Q: The target is a VRR-NUC domain-containing protein, with this sequence: MTKSESDIQSLILIYVTSLPESFAFRMNTGVSNNDGRFTRYGIPGQPDIFMIYRGRFIGVEVKTKTGRQSEKQKQWQRNCERAGGIYILARSVDDVRDRLMSEGLL

The starting design is a 79-residue minibinder: MSKKEQVEELKEKIRLNFRILFKILLEDLSEEEYEKLHSELSKVREEVREKMRGVFKDPETLKIYYENKEKVVEEIKRD

Modelled complex:
């Protein structure tokens, strides 16, 4: 019963969107096509979900059980944490909830 | 100030928060530039928290907030 990375992302997005004082959305990387025009979205290495929760920026990178961060993802994490943001490498909703609890946000 | 205006102020502060954050994350900044933006981001974070708390405790402003959330997300992605 292995959930795909996309399934895990969806579960996490539902969870964080349900939280009070939360502004969360899925962030795509790469290029998208809008009305026949390609628009670059995102930053190399950015996490899958961006949120502001109780004033704190939080990036959530979702991985399956065996998934690992790329070097660009590691650099994005370092930059985020230097700027005072929280970066969560999550394999489940529980991982996100546990991190929020440890940060005193829950 | 009207309830719609309260929500608009929150939305603009959320957009500003992401704009400053993205500058810090993407641009090659001097130490002076970084410290300036980091200080500004801290102020905006506090403003977002205060305005968000206010919007979430009033069911009417919360309803307006959710009605406009997708538009704000798209604006942030374009910023």
């Amino acid at each position: 019963m292995t959930k795909s990375e996309s399934d895990i992302q969806s579960l996490i997005l539902i969870y964080v969107t349900s939280l009070p004082e939360s502004f969360a959305f899925r962030m795509n990387t790469g290029v998208s096509n809008n009305d026949g025009r390609f628009t670059r979205y995102g930053i190399p290495g950015q996490p899958d979900i961006f949120m502001i929760y109780r004033g704190r920026f939080i990036g959530v990178e979702v991985k399956t059980k065996t998934g690992r961060q790329s070097e660009k993802q590691k650099q994005w994490q370092r930059n985020c944490e230097r700027a005072g943001g929280i970066y969560i490498l999550a394999r489940s909703v529980d991982d996100v909830r546990d991190r929020l609890m440890s940060e005193g946000l829950l | 100030m009207s309830k719609k205006e309260q929500v608009e102020e929150l939305k603009e502060k959320i957009r500003l928060n992401f704009r400053i954050l993205f500058k810090i994350l993407l641009e090659d900044l001097s130490e002076e530039e970084y410290e300036k933006l980091h200080s500004e981001l801290s102020k905006v974070r506090e403003e977002v928290r205060e305005k968000m708390r206010g919007v979430f405790k009033d069911p009417e402003t919360l309803k307006i907030y959710y009605e406009n959330k997708e538009k704000v997300v798209e604006e942030i992605k374009r910023d």

Where do they meet?

A: Three binder helices cover a largely hydrophobic patch of target strands, including Phe23, Phe25, Phe50, Ile52 and Phe57, and reach the neighbouring loops and helices. All structures and outcomes here are computed predictions, not measurements.

Q: The starting design is the running best. True or false: replacing its Ile76 with Lys would improve binding.

A: False, it is predicted to underperform badly. Ile76, on helix 3, rests against target Phe23 and Phe25. The variant has no reliable pose, but a charged side chain probably suits those rings poorly.

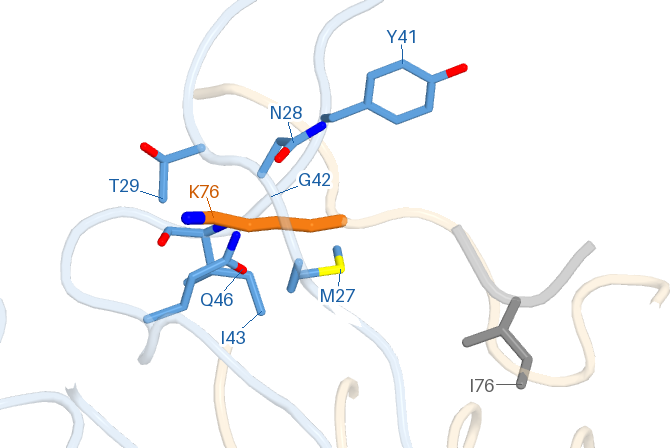
Ile76 to Lys, overlaid on the earlier pose near target Met27, Tyr41 and Ile43, with the old side chain gray, the new one orange and target residues blue. Each close-up shows one of several predicted models, with close polar atoms joined by dashes; the description keeps to bonds found in a majority of the models.

Q: Is Lys77 to Leu expected to enhance or reduce affinity?

A: It is expected to do neither, so Lys77 stays. This helix 3 lysine touches target Phe25 and Met27 and hydrogen-bonds to the Arg26 backbone. Leucine keeps only Met27, suggesting that the bond is dispensable or its loss is offset.

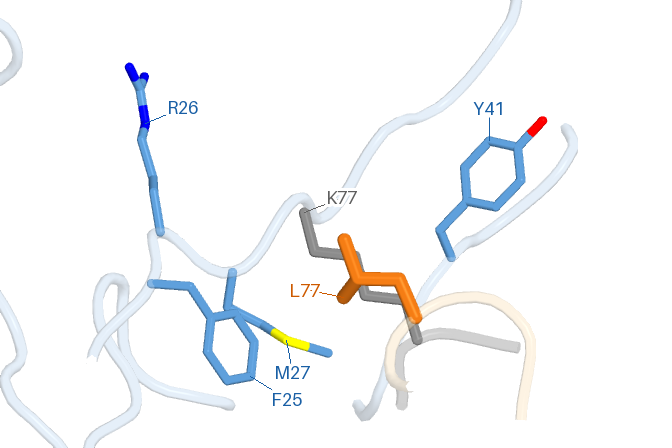
Lys77 to Leu, with target Phe25, Arg26 and Met27.

Q: How is binding affected by Phe56 to Met with Val73 to Ile?

A: Negatively, in the prediction. Phe56 on helix 2 meets target Pro20 and Glu21, while Val73 on helix 3 meets target Phe23 and Phe25. Both replacements remain hydrophobic, so shape may matter, but the new pose is uncertain and neither can be blamed alone.

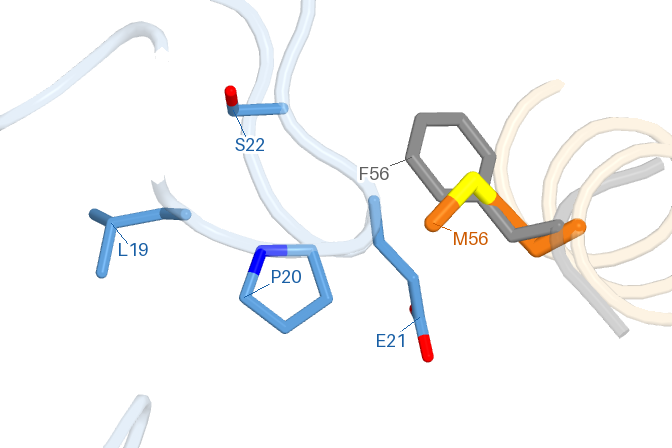
Phe56 to Met, with target Pro20 and Glu21.

Q: Does the design bind better with Met52 to Glu and Lys77 to His?

A: No, it is predicted to bind far worse, with no dependable pose. Met52 on helix 2 lies against target Glu21 and Ser22, so glutamate could bring like charges together. Histidine might also disturb the contacts of binder position 77.

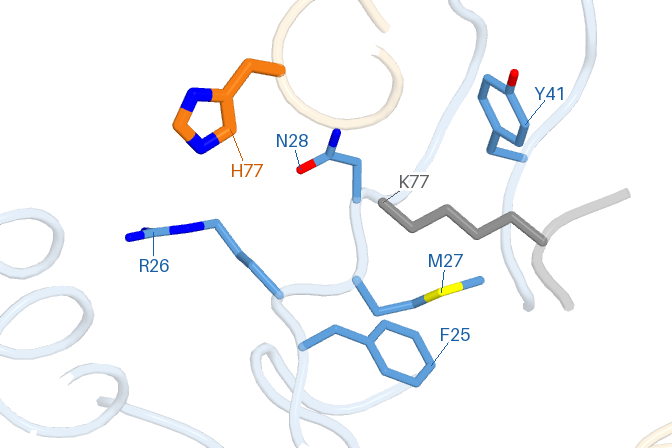
Lys77 to His, overlaid on the earlier pose near target Phe25, Arg26 and Met27.

Q: How would you rate Leu21 to Gln for binding?

A: Most likely neutral, by the prediction, and Leu21 stays. Either side chain reaches target Phe57 from helix 1, so a polar tip seems tolerable here. Elsewhere, binder Leu25 gains contact with target Cys80, while binder Phe18 loses target Phe50.

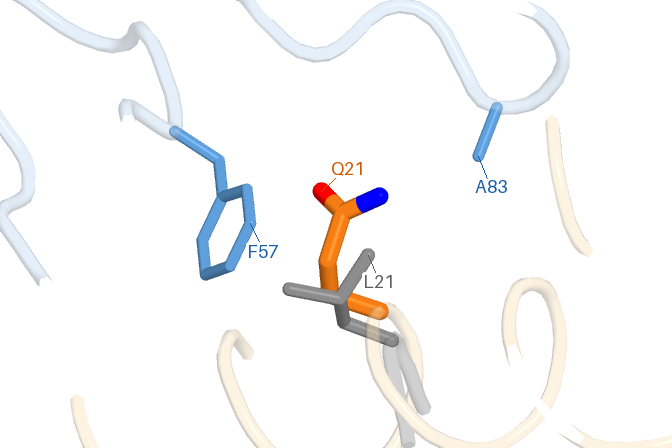
Leu21 to Gln, with target Phe57 and Ala83.

Q: Does a variant with Phe56 to Met and Val73 to Ala retain less affinity than the running best?

A: Yes, it is predicted to retain less, and its placement is unclear. Alanine offers less surface to target Phe23 and Phe25. Since both larger and smaller residues at binder position 73 lose alongside Met56, suspicion falls on that shared replacement, without proof.

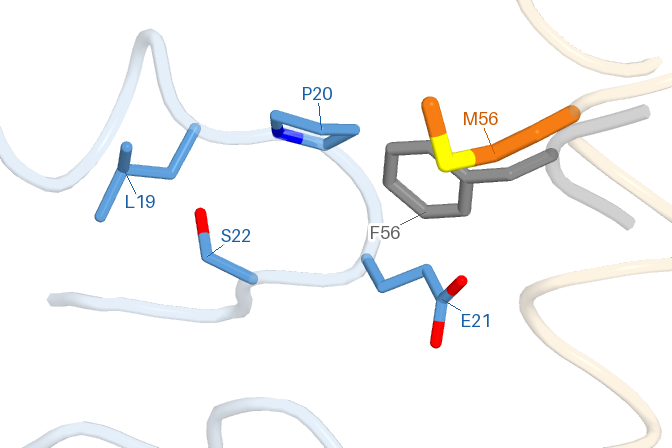
Phe56 to Met, beside target Leu19 through Ser22.

Q: True or false: Met52 to Ala with Arg53 to Leu would outperform the running best.

A: False, computed binding is far worse. On helix 2, Arg53 only grazes target Glu21, whereas Met52 sits against Glu21 and Ser22. Alanine may leave a gap there, though no trustworthy pose emerges and the two effects cannot be separated.

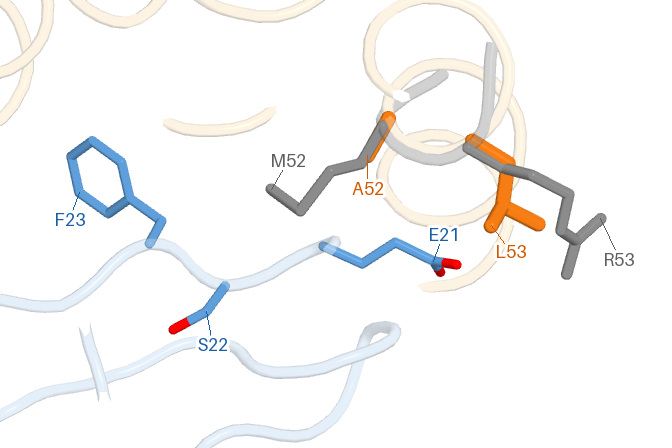
Met52 to Ala and Arg53 to Leu, overlaid on the earlier pose near target Glu21, Ser22 and Phe23.

Q: Should Phe56 to Ile alone enhance or reduce affinity?

A: It is expected to reduce it greatly. The new contacts are unresolved, but a shorter, branched side chain probably cannot cover target Pro20 and Glu21 as a flat ring does. Hydrophobicity alone seems insufficient.

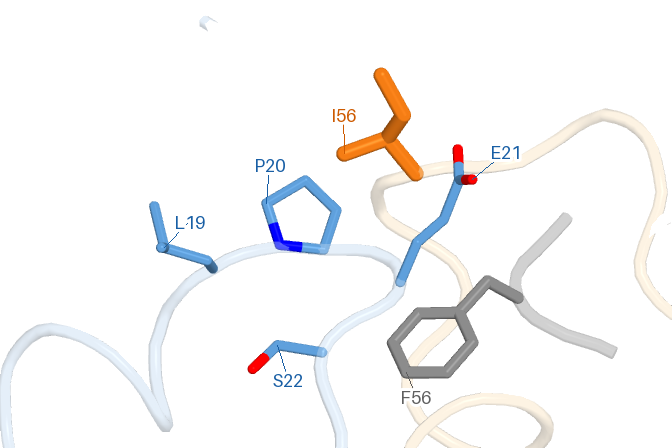
Phe56 to Ile, overlaid on the earlier pose near target Pro20 and Glu21.

Q: What does Phe56 to His do to binding?

A: It sharply weakens predicted binding and leaves the pose in doubt. Histidine keeps a ring, but a smaller, more polar one. Taken with isoleucine, this suggests that target Pro20 favors a broad, nonpolar aromatic face, a common partner for proline.

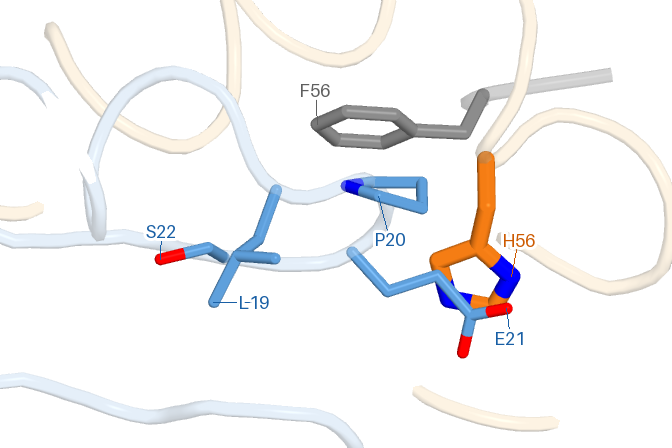
Phe56 to His, overlaid on the earlier pose near target Pro20 and Glu21.

Q: Is binding better with Phe22 to Tyr and Met52 to Ala?

A: No, far worse as modelled, without a settled pose. Phe22 on helix 1 contacts target Ile43 and Phe50, where a hydroxyl could be costly to bury. However, Ala52 also appears in an earlier large loss and might account for this one.

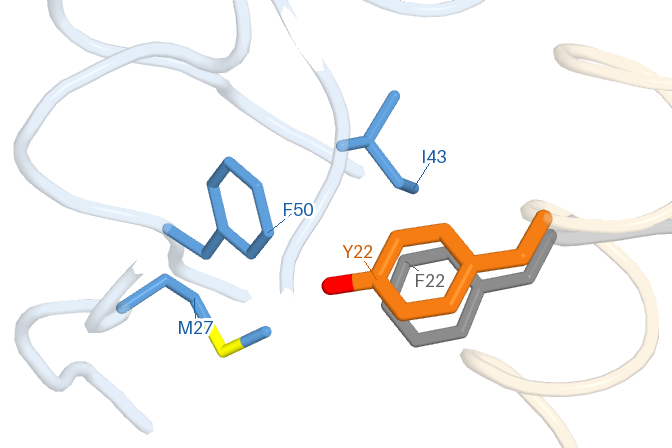
Phe22 to Tyr, with target Met27, Ile43 and Phe50.

Q: How do you rate Asn17 to His together with Arg49 to Lys?

A: Most likely beneficial: predicted binding is far better, making this the running best. On helix 1, His17 keeps asparagine's contact with target Ile52 and adds Phe57. On helix 2, Lys49 still touches target Arg54 and adds Gly55, without arginine's close approach of like charges. Binder Tyr65 loses its hydrogen bond to the target Ser22 backbone.

Fuller packing and reduced repulsion could both contribute, but neither replacement is isolated. The same charge encounter also disappears in the Leu77 and Gln21 trials, which only tie.

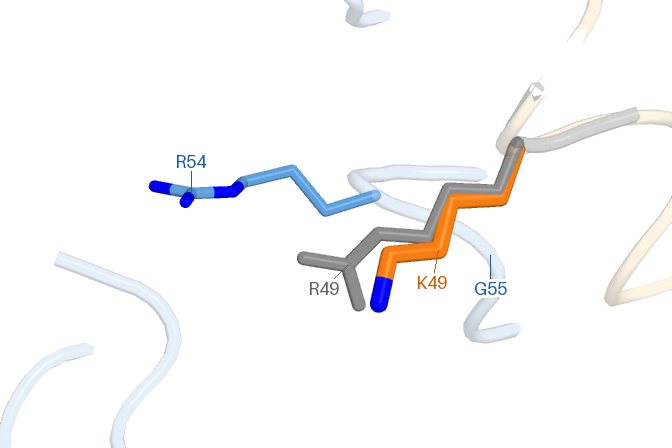
Arg49 to Lys, with target Arg54 and Gly55.

Q: Does adding His38 to Val and Lys49 to Val leave less affinity than this running best has?

A: Yes, far less is predicted. From helix 2, His38 reaches target Ala83, and Lys49 reaches target Arg54 and Gly55. The variant cannot be placed reliably. Valine is short and a weak helix former, so either reach or helix stability may suffer.

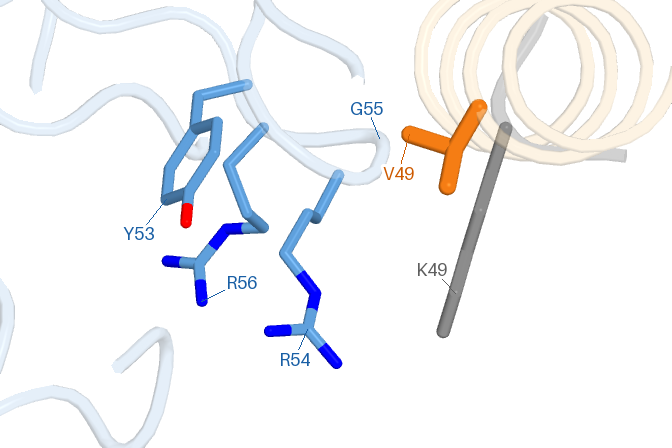
Lys49 to Val, overlaid on the earlier pose near target Arg54 and Gly55.

Q: True or false: Tyr34 to Phe would outperform the running best.

A: True, it is predicted to bind better and is carried forward. Tyr34 on helix 2 lies against target Arg82 and hydrogen-bonds to its backbone. Phenylalanine keeps the packing without that bond, and binder Tyr65 regains its bond to target Ser22. Perhaps the hydroxyl at position 34 does not repay the cost of shedding water.

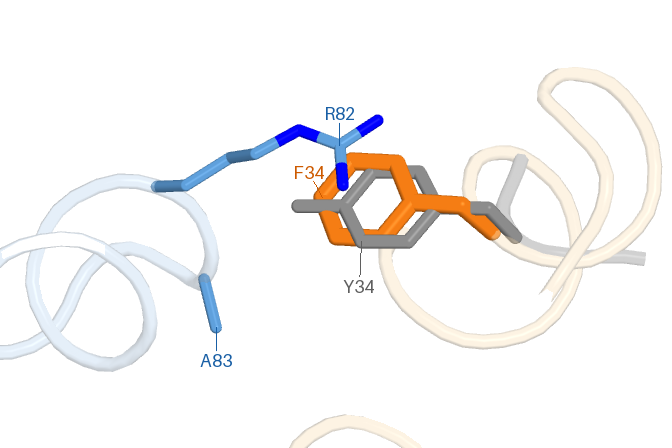
Tyr34 to Phe, with target Arg82 and Ala83.

Q: Is Lys11 to Tyr expected to raise or lower affinity?

A: It is expected to raise it, and it joins the running best. Lys11 on helix 1 has no consistent target contact, whereas tyrosine reaches target Phe23, plausibly adding useful aromatic packing. Binder Ile14 also gains target Ile52, while binder Val72 loses target Phe23.

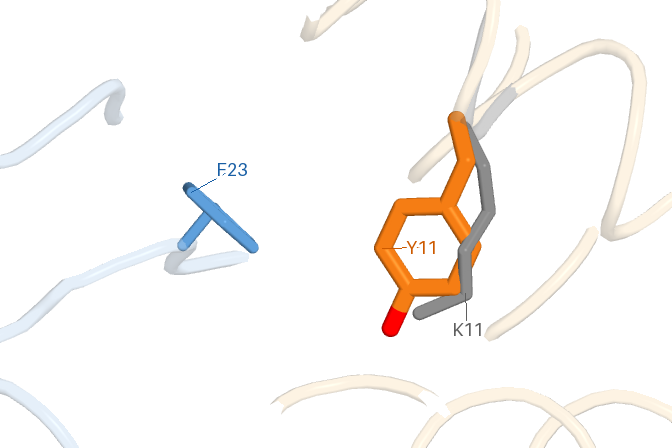
Lys11 to Tyr, with target Phe23.

Q: How is binding affected by Met52 to Leu?

A: It isn't, really, according to the prediction, so Met52 stays. Methionine now touches target Glu21 and Phe23, and leucine keeps only Glu21. A sizeable hydrophobic residue may be enough here, which would fit the losses of the pairs containing Ala52 or Glu52.

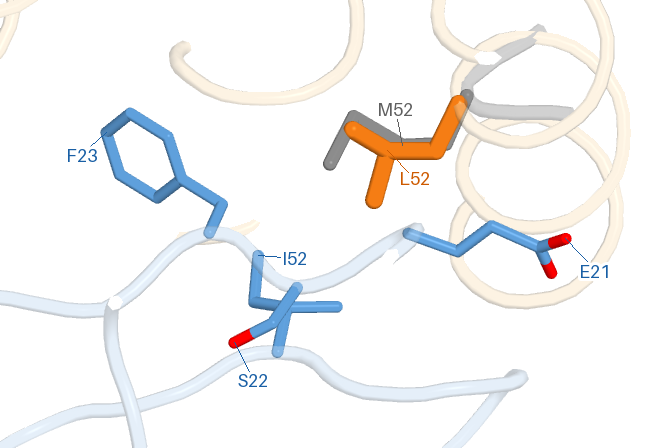
Met52 to Leu, with target Glu21, Ser22 and Phe23.

Q: Does the design bind better with Lys69 to Leu?

A: No, modelled binding is about the same, and Lys69 stays. On helix 3, leucine preserves lysine's contact with target Phe23 but drops its hydrogen bond to the Ala24 backbone. Binder Tyr11, Ile14 and Tyr65 also lose their links to target Phe23, Ile52 and Ser22, respectively. The contacts do not explain the tie.

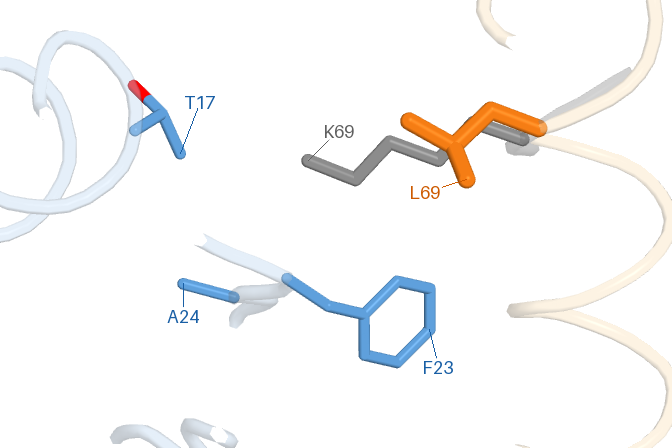
Lys69 to Leu, with target Thr17, Phe23 and Ala24.

Q: How does Tyr66 to Leu rate for binding?

A: Most likely neutral, as computed, so it is not kept. Tyr66 on helix 3 only brushes target Thr17, and leucine makes no lasting contact, so there seems little to lose.

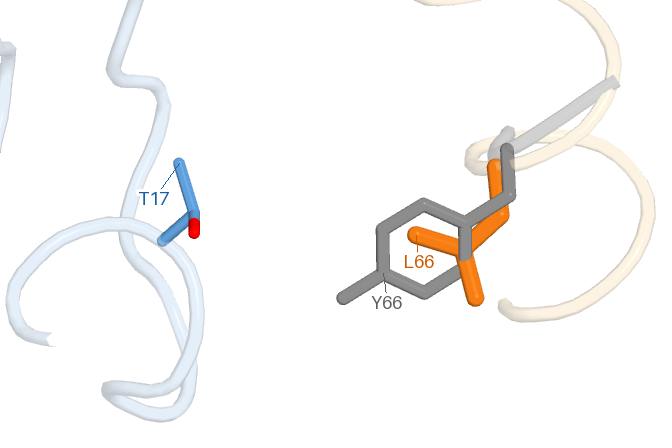
Tyr66 to Leu, with target Thr17.

Q: Does a variant with Ile14 to Leu and Lys69 to Gly retain less affinity?

A: Yes, it is predicted to retain far less, with no clear pose. Ile14 on helix 1 fits against target Phe23 and Ile52, where different branching may fit poorly. Gly69 removes a side chain that contacts target Phe23 and Ala24, and may loosen helix 3. Either replacement could be responsible.

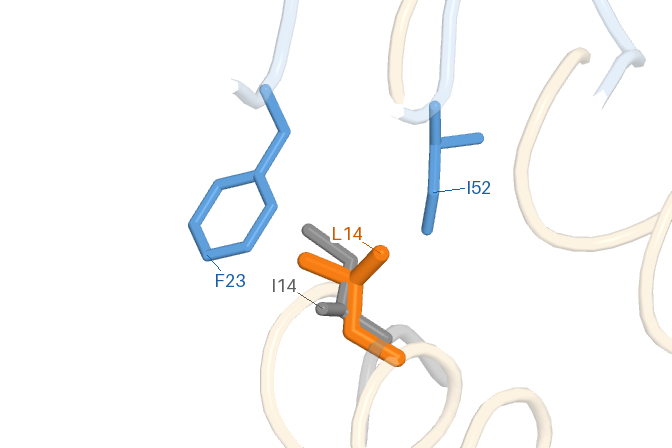
Ile14 to Leu, overlaid on the earlier pose near target Phe23 and Ile52.

Q: Which design is best overall?

A: The one carrying Lys11 to Tyr, Asn17 to His, Tyr34 to Phe and Arg49 to Lys. It has a confidently modelled interface and far better predicted binding than the start.

Its sequence is: MSKKEQVEELYEKIRLHFRILFKILLEDLSEEEFEKLHSELSKVREEVKEKMRGVFKDPETLKIYYENKEKVVEEIKRD

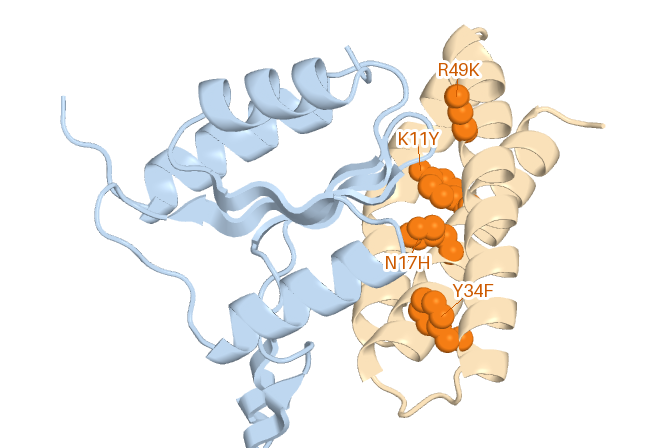
The whole final complex, with the target pale blue, the binder pale orange and side chains that differ from the start as orange spheres.

Q: What does this target want from a binder?

A: The predictions favor broad hydrophobic and aromatic coverage of its strands. Binder Phe18 sits centrally, with Ile14, Phe22, Val73 and Ile76 around it, and Tyr11 extends the cover over target Phe23.

At the edges, they favor phenylalanine at binder position 56 against target Pro20, phenylalanine at 34 against target Arg82, and methionine or leucine at 52. Binder His17 and Lys49 are favored as a pair, beside target Phe57 and Arg54. Binder positions 21, 66, 69 and 77 each tolerate the one replacement tried alone.

The predictions argue against lysine at binder position 76 and against giving up the phenyl ring at 56. Less certainly, because these come in pairs, they disfavor alanine or glutamate at 52, valines at 38 and 49, and Leu14 combined with Gly69.